# Side-chain edits to a minibinder against a Sphingobacterium DUF1579 protein

The site on this DUF1579 domain-containing protein from Sphingobacterium poses a problem of mixed chemistry. Its strands and connecting loops place aliphatic and aromatic side chains among acidic and basic ones. A binder has to cover the nonpolar surface while leaving each nearby charge either a partner or access to water.

Target sequence: MTMNKIKDSNYHKFIGKWRTSGEVRVGAKKLPLVGVDSYEFILNDNCILHKADVHIGGEHSETFEMITMLPGDKVKMQYANSRGESGLMTGNLINNMFTIEGDGIKFNGQMNNDYSVLVGHWYLLSENGDWEQFITLKLEKY

Starting minibinder, 80 residues: MSRRRRLIRRALALARHIRRVYGRYMGYDDRLLLELARREVEEMRASGSGSEEELEEFLEFLRFLERRGRRARRKAERRR

Folding the sequences together gives this model.
């Protein structure tokens, strides 16, 4: 069951460059998150390369993420970052609601109708089974 | 030593412990949050800023990260 190319999916809505702003909760403080995100088709339009280049409280953080189609219009998101870490998450974009699920971490966000703004939150799973919000993000296409 | 100084010492010691014991099992957001927390506590120590209540919140945050690290290590050990 091979899906259509990612270029023909709802994920084309991500393509472009985005100005990124937000906050990261760290203990008693909320540190500003500022930077850029970009999404572009690569590998014969079979993948999206997502790059994030942000500063969180002055700390520079870079992430490369390859996004590929999964059955059911989901995407596999394989990332690596400037701290030498890597991982795998699953994304889903339905009715302009974008969700990402990983191991003990998740994202919920909403894209506006002309695909120029995405707002959302990242959560960490607590020992009690509660999801604790720790990042609020806004991406604005430019 | 004052309660504030004791709280700072505890927070920095806990951050080092988490990094050493759980760092290789933790995800990228957890490791970043740990480093940011350590830096904020160090800044409070250096500047003399930060209340005891803020330091208690940093300790709670670090304990939260420690529990996530323990969970991650347990999962890694079960994968064989």
């Amino acid at each position: 069951m091979t899906m259509n190319k990612i270029k023909d999916s709802n994920y084309h809505k991500f393509i472009g460059k985005w100005r990124t702003s937000g906050e990261v909760r760290v203990g008693a403080k909320k540190l500003p998150l500022v930077g850029v995100d970009s999404y572009e088709f690569i590998l014969n339009d079979n993948c999206i390369l997502h790059k994030a280049d942000v500063h969180i409280g002055g700390e520079h953080s870079e992430t490369f993420e390859m996004i590929t189609m999964l059955p059911g219009d989901k995407v596999k998101m394989q990332y690596a970052n400037s701290r030498g870490e890597s991982g795998l998450m699953t994304g889903n974009l339905i009715n302009n609601m974008f969700t990402i699920e990983g191991d003990g971490i998740k994202f919920n966000g909403q894209m506006n109708n002309d695909y120029s703004v995405l707002v959302g939150h990242w959560y960490l799973l607590s020992e009690n089974g509660d999801w604790e919000q720790f990042i609020t993000l806004k991406l604005e296409k430019y | 030593m004052s309660r504030r100084r004791r709280l700072i010492r505890r927070a920095l010691a806990l951050a080092r412990h988490i990094r050493r014991v759980y760092g290789r099992y933790m995800g990228y957001d957890d490791r970043l949050l740990l480093e940011l927390a350590r830096r904020e506590v160090e800044e409070m120590r250096a500047s003399g800023s930060g209340s005891e209540e803020e330091l208690e919140e940093f300790l709670e945050f670090l304990r939260f990260l420690e529990r996530r690290g323990r969970r991650a290590r347990r999962k890694a050990e079960r994968r064989r």

All structures and outcomes described here are computed rather than measured, and real binding may differ.

The starting design meets the target through its second and third helices. Helix 2 lies against target residues including L31, I56, E59 and F134, while helix 3 reaches from the target's V26 to K29 segment across to its L124 to E127 segment. Each candidate carries one edit to the binder and is compared with the parent, the best design up to that point.

## The middle of helix 2 and the face of helix 3

The first candidate carries E35->R, which reverses the charge of a helix 2 glutamate that has no lasting contact with the target. In the model, this appears to enhance binding greatly. R35 forms a salt bridge with target E59, although it also lies near the positive charge of target R83. Binder L32 now meets target I56, and binder R39 hydrogen bonds to the backbone of target G57, while some packing elsewhere on helix 2 is lost. Pairing with E59 probably outweighs the nearby repulsion. This candidate becomes the parent.

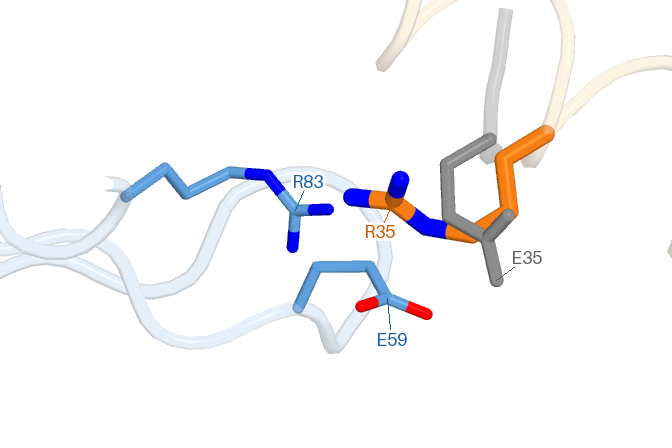
E35->R beside target E59 and R83, with the old side chain in gray, the new one in orange and target residues in blue. Only one of the repeated predictions is pictured each time, with dashes for its possible hydrogen bonds; some don't hold up in repeat predictions, and the text doesn't count them.

F64->Y adds a hydroxyl to a helix 3 ring that rests on target L124, S126 and E132. The predicted effect on target engagement is a large reduction relative to the parent. Y64 keeps only the contact with S126, and the helix 2 contacts with target I56 and G57 loosen as well. The site may have no comfortable place for a polar group on this ring, so F64 stays.

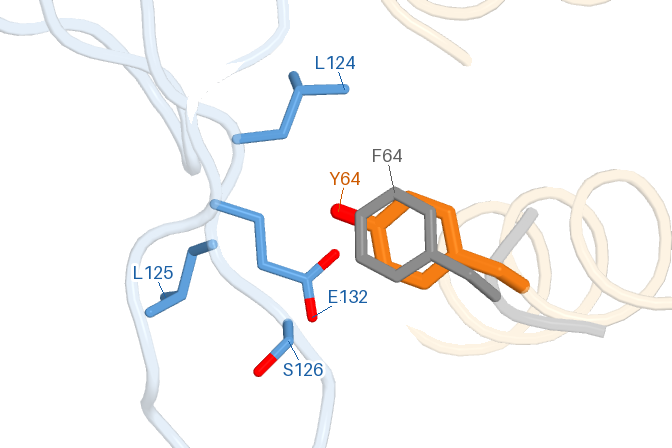
F64->Y with target L124, L125, S126 and E132.

One turn along, R68->L replaces an arginine that lies against target L124 and hydrogen bonds to the backbone of target G104 and L125. Under this edit, predicted binding is about the same. Leucine gives up the hydrogen bonds but touches L124 and S126, and a backbone hydrogen bond appears between binder R67 and target E127. The gains plausibly offset the losses, and the parent keeps R68.

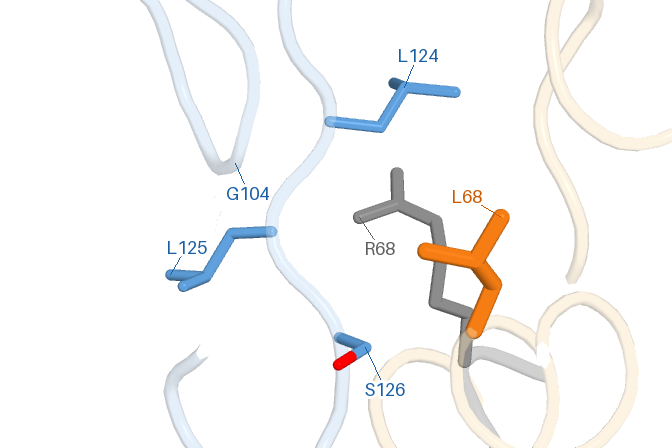
R68->L with target G104, L124, L125 and S126.

E57->F puts an aromatic ring in place of a helix 3 glutamate that touches target A28. As modeled, it appears to impair binding severely. The binder cannot be placed reliably, so no new contacts explain the result. A rigid, bulky ring may fit poorly beside this turn of the target, and the edit is dropped.

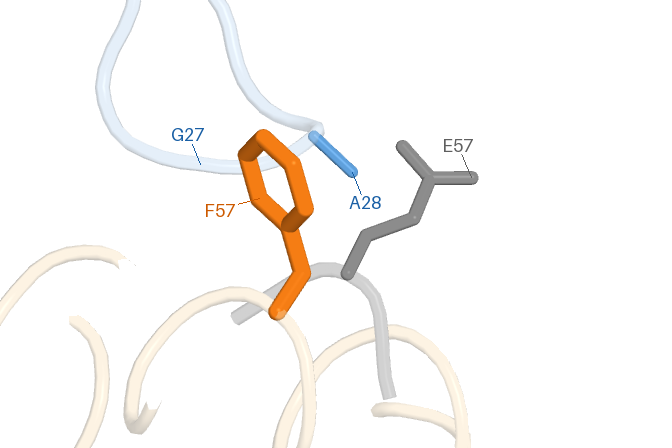
E57->F beside target G27 and A28.

## Helix 2 and the loop leading into it

L32->D introduces an acid where the binder's leucine sits against target I56 and E59. Predicted engagement falls far below that of the parent, and no dependable arrangement of the complex emerges. A carboxylate would probably both forfeit nonpolar contact with I56 and repel E59. L32 is retained.

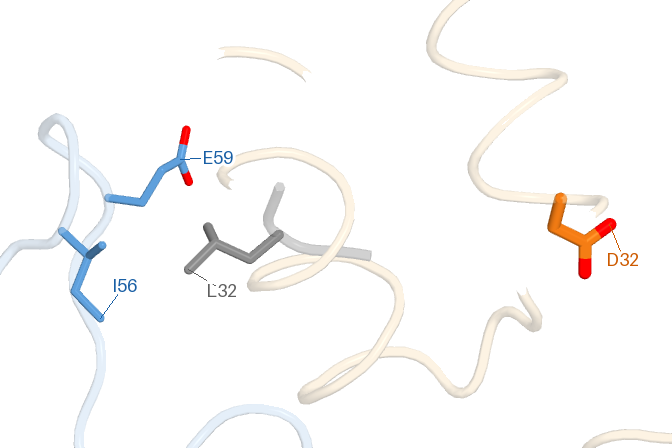
L32->D laid onto the parent's pose, with target I56 and E59.

Y28->W enlarges a ring at the start of helix 2. In the parent, this tyrosine hydrogen bonds to target S61, lies against target R83 and E85, and has a backbone hydrogen bond with E85. With tryptophan, predicted binding is much worse. W28 exchanges those interactions for contact with target Y79, and binder F64 loses touch with target E132. The indole may be too large to fit without shifting the binder, and it is not carried forward.

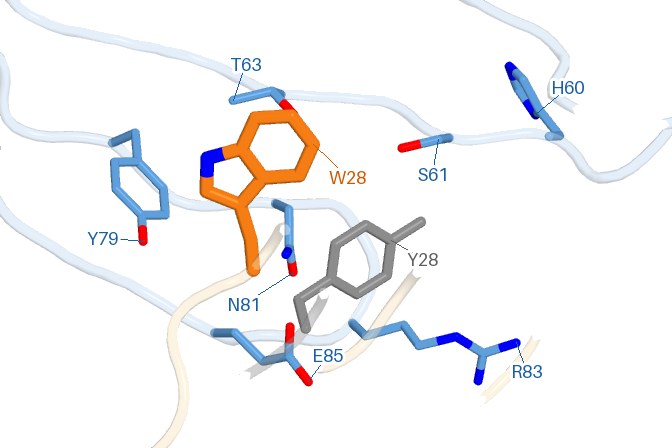
Y28->W among target residues including S61, Y79, N81, R83 and E85.

In the adjoining binder loop, G27->K adds a long, charged side chain to a glycine that only grazes target E85. The modeled result is a severe impairment of binding, with the binder's position left uncertain. Glycine allows backbone angles that other residues disfavor, and the turn into helix 2 may depend on that freedom. G27 stays.

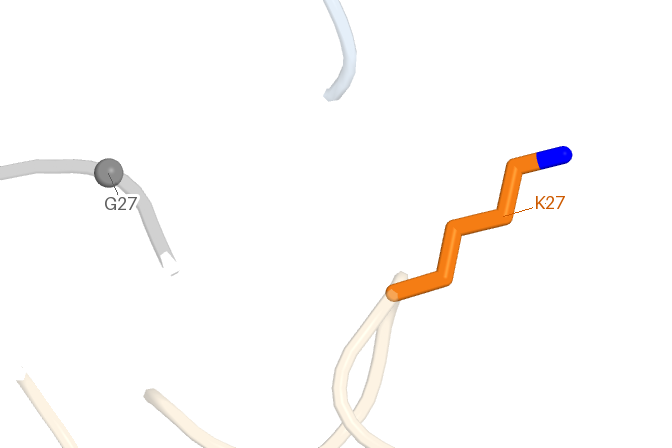
G27->K laid onto the parent's pose, with no target residue near enough to be drawn.

M26->R changes the preceding loop residue, a methionine with no consistent target contact. Its computed effect is a large reduction in engagement. No trustworthy pose is available to show why. Arginine might disturb the packing of the binder's own loop or bring a charge too near nonpolar target surface. The parent is unchanged.

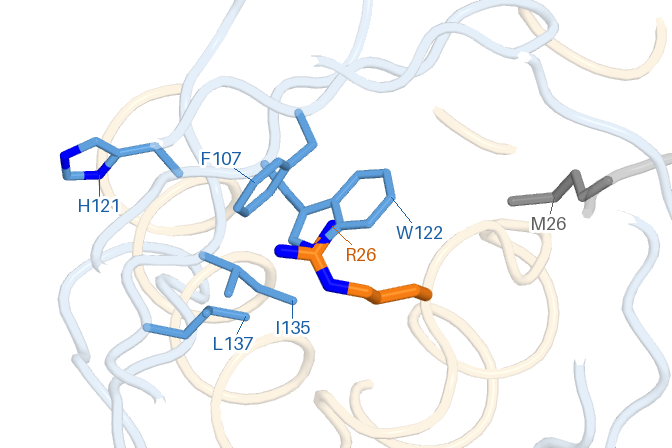
M26->R laid onto the parent's pose, with target F107, H121, W122, I135 and L137.

Farther along helix 2, E40->F replaces a glutamate that touches target L31. Under this edit, predicted binding is worse. The ring reaches target V26 and K29 as well as L31, but binder L32 parts from target I56 and binder R39 loses its hydrogen bond to target G57. The added packing seems to come at the expense of the rest of the helix. The edit also removes an acid that pairs with target K29 in the starting design. E40 is kept.

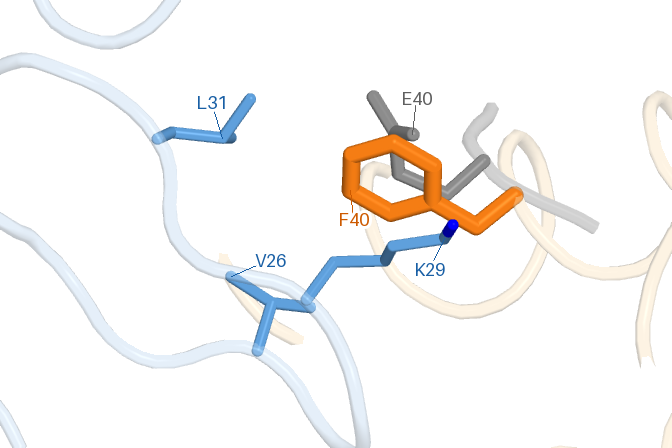
E40->F with target V26, K29 and L31.

D29->P alters an aspartate near the start of helix 2 that lies against target I105 and F134. When modeled, it appears to weaken binding greatly, and the complex has no well-defined pose. Aspartate often stabilizes the first turn of a helix, so losing it, or imposing proline's ring at this position, may distort the local structure. D29 remains.

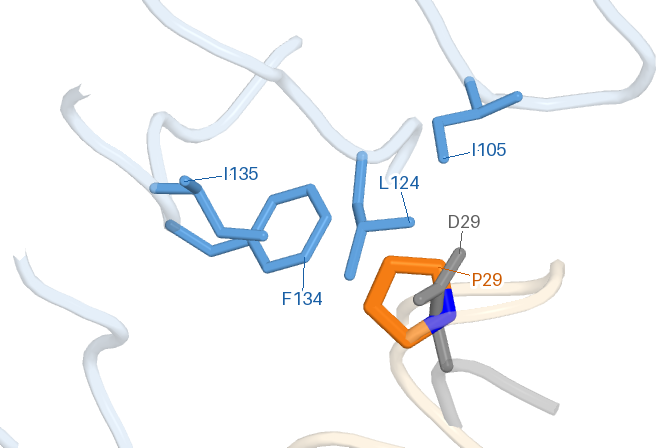
D29->P with target I105, L124, F134 and I135.

## Positions facing target E132, E59 and E127

F64->H places a smaller, polar ring where the binder's phenylalanine meets target L124, S126 and E132. Predicted engagement is sharply reduced relative to the parent. Like tyrosine, histidine retains only S126, and a new salt bridge between binder R67 and target E127 does not compensate. Together, the two variants suggest that this position needs a nonpolar ring able to reach L124. F64 is again retained.

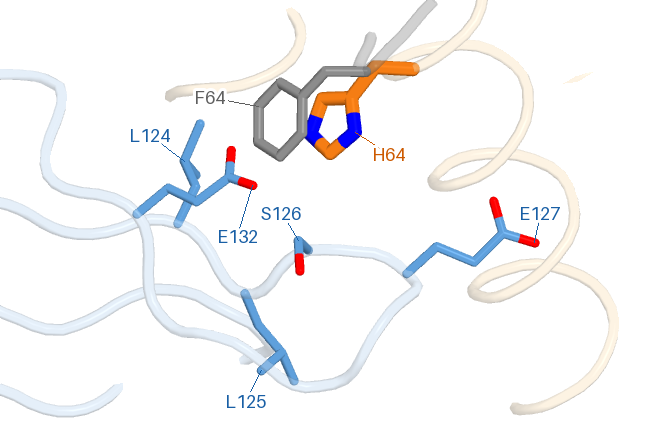
F64->H with target L124, L125, S126, E127 and E132.

R39->L removes a helix 2 arginine that forms a salt bridge with target E59 and a hydrogen bond to the backbone of target G57. With this edit, binding is expected to be much worse. Leucine still touches E59 but can make neither polar interaction. Nonpolar contact is probably a poor substitute beside an acid and an exposed backbone, and R39 stays.

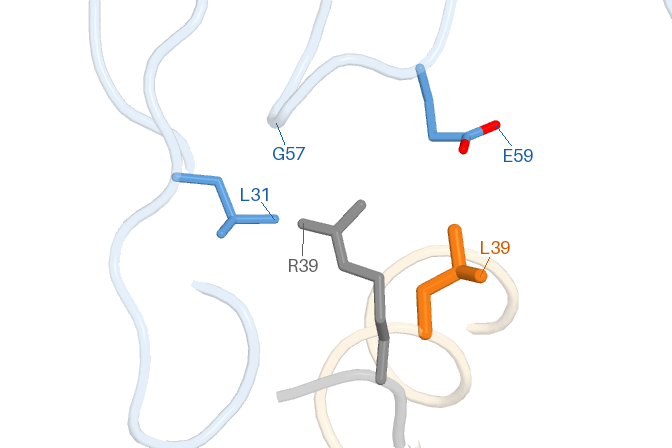
R39->L with target L31, G57 and E59.

R67->A shortens a helix 3 arginine that, in the parent, lies against target E127 without a steady salt bridge. In this case the model indicates enhanced binding. Alanine preserves the contact with E127, and the only change elsewhere is that binder L36 leaves target L31, so the contacts do not explain the gain. Alanine may stabilize the helix or ease repulsion in an arginine-rich stretch. The candidate becomes the parent, carrying both E35->R and R67->A.

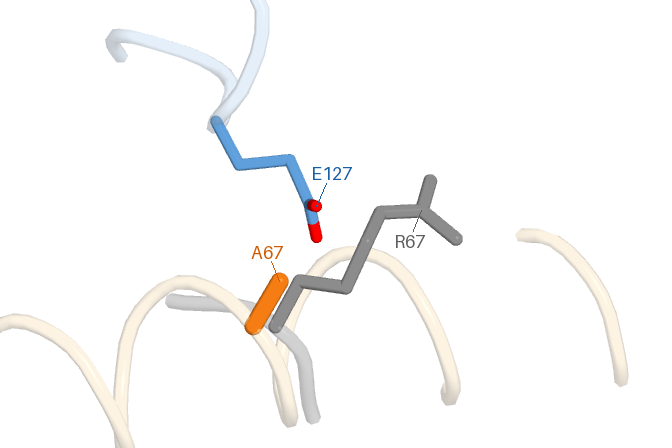
R67->A beside target E127.

## The target turn from V26 to K29

F58->H changes a helix 3 phenylalanine that spans target V26, G27, A28 and K29. Predicted engagement is comparable to that of the parent. Histidine touches only G27, and the salt bridge from binder E40 to target K29 is lost, while binder L36 regains target L31. The broad footprint of F58 may contribute less than its extent suggests. The edit is not adopted.

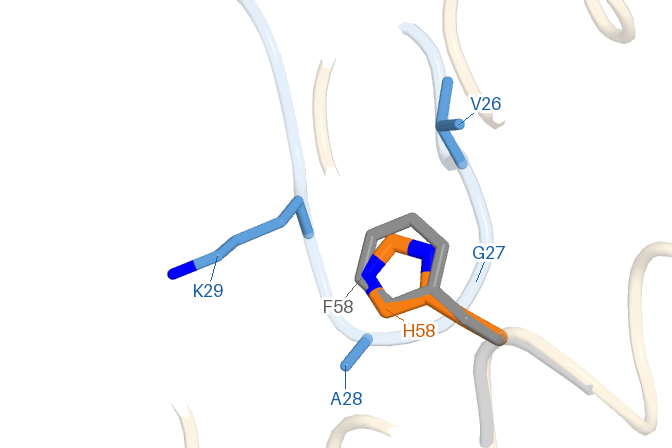
F58->H with target V26, G27, A28 and K29.

E57->M substitutes a flexible, uncharged side chain for the binder glutamate next to target A28. Under this edit, computed binding is essentially unaffected. Methionine maintains the A28 contact, and binder L36 again reaches target L31. Because the charge seems dispensable, the earlier loss with phenylalanine more likely reflects the shape or bulk of its ring. The parent keeps E57.

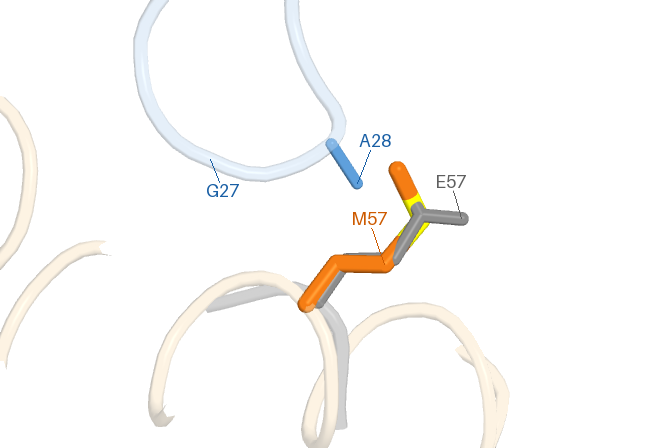
E57->M beside target G27 and A28.

A37->V enlarges a helix 2 alanine that only just reaches target V26. The modeled change appears to leave binding much as it was. Valine makes fuller contact with V26, but that small gain may be canceled by the lower helix propensity of a beta-branched residue. A37 is retained.

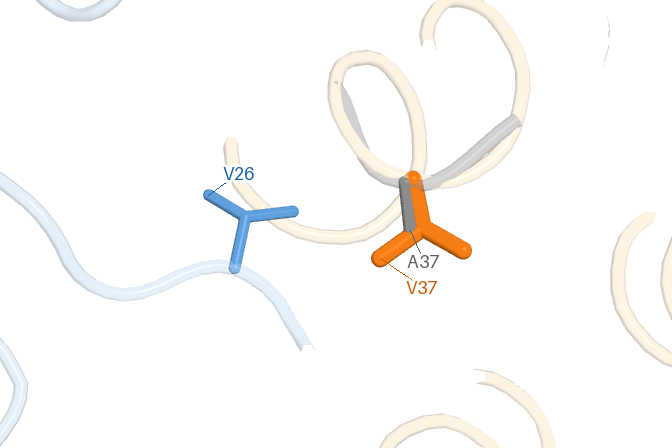
A37->V beside target V26.

## The start of helix 2, near target Y79 and E85

Y28->P replaces the binder tyrosine that, in the current parent, hydrogen bonds to target S61 and rests against target N81, R83 and E85. The predicted effect is improved engagement. Proline lacks the hydrogen bond and settles against target Y79 and E85, while binder L36 loses contact with target E59. Proline often suits the very beginning of a helix and may hold this one in a useful conformation. Contact with Y79 alone is an unlikely explanation, since tryptophan makes it too. This candidate becomes the parent.

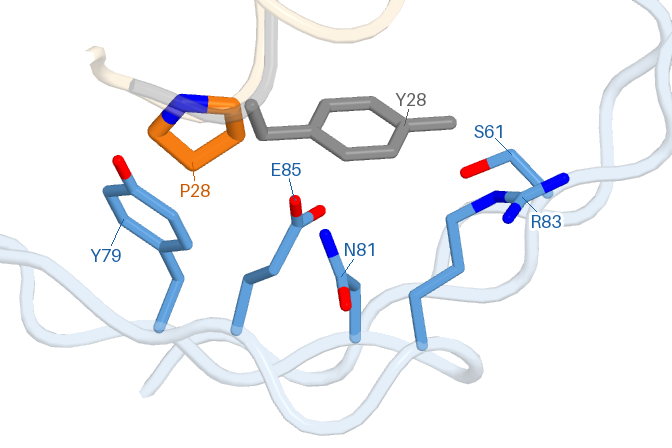
Y28->P with target S61, Y79, N81, R83 and E85.

P28->K exchanges that proline, which touches target Y79 and E85, for a flexible, positively charged residue. With lysine, predicted binding is about the same. K28 meets the same target residues, and binder R31 gains packing against E85. Proline's rigidity therefore seems unnecessary, and relief from a bulky aromatic ring may better account for all the variants at this position. P28 is kept.

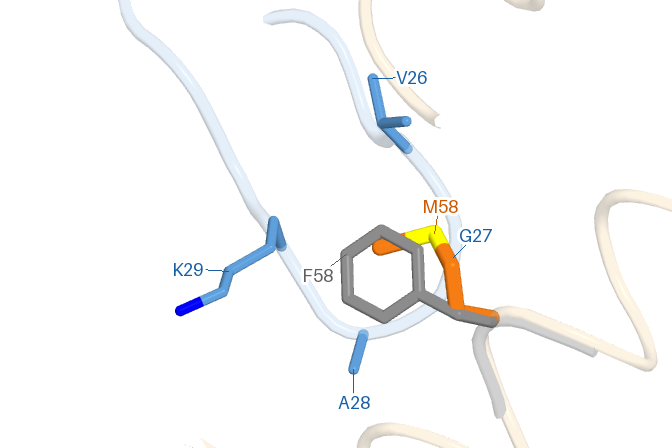
F58->M with target V26, G27, A28 and K29.



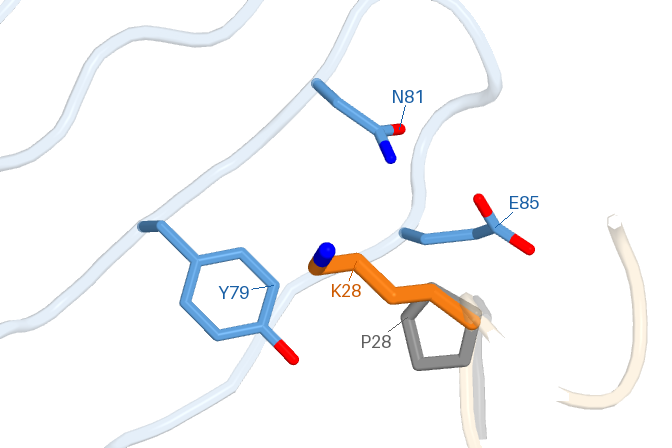
P28->K with target Y79, N81 and E85.

Immediately before that lysine candidate, and from the same P28 parent, comes F58->M, which removes the binder ring spanning target V26 to K29. In the model, it appears to leave binding unaffected. Methionine keeps V26 and G27, and binder E40 and M44 come to rest against target K29. Salt bridges from binder E40 to target K29 and from binder R70 to target E127 are lost. As with histidine, the position seems tolerant of a smaller footprint, and F58 stays.

## The resulting interface

The best design overall carries E35->R, R67->A and Y28->P. It is predicted to bind far better than the starting design, and its interface is modeled with confidence.

Final sequence: MSRRRRLIRRALALARHIRRVYGRYMGPDDRLLLRLARREVEEMRASGSGSEEELEEFLEFLRFLEARGRRARRKAERRR

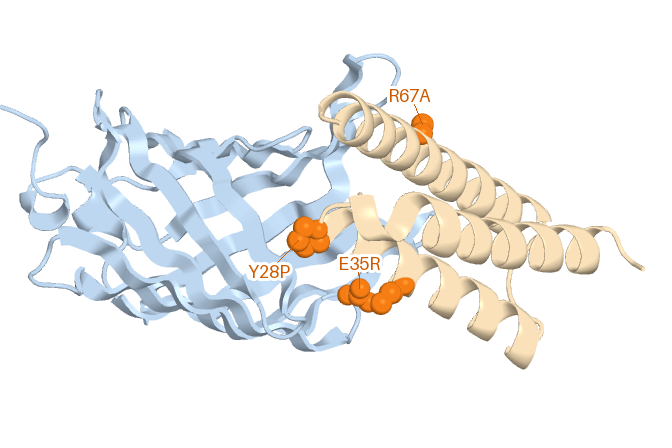
The whole final complex, with the target in pale blue, the binder in pale orange and the side chains that differ from the start as orange spheres.

The predictions favor a binder that presents positive charge to the region around target E59 and nonpolar side chains to the target's aliphatic patches. On helix 2, this means an arginine at position 35 to pair with E59, another at 39 to reach the backbone of target G57, and a leucine at 32 against target I56. On helix 3, phenylalanine at 64 is preferred to more polar rings against target L124. Alanine is favored over arginine at binder position 67, even though the acidic target E127 is adjacent.

Around the entry to helix 2, the predictions favor keeping binder M26, G27 and D29, each tested against only one alternative, and using proline or lysine at 28. Binder positions 37, 58 and 68 tolerate the replacements tried, and 57 accepts methionine. The models disfavor an acid at 32, a leucine at 39, added positive charge at 26 or 27, proline at 29, and bulky aromatic rings at 28, 40 or 57.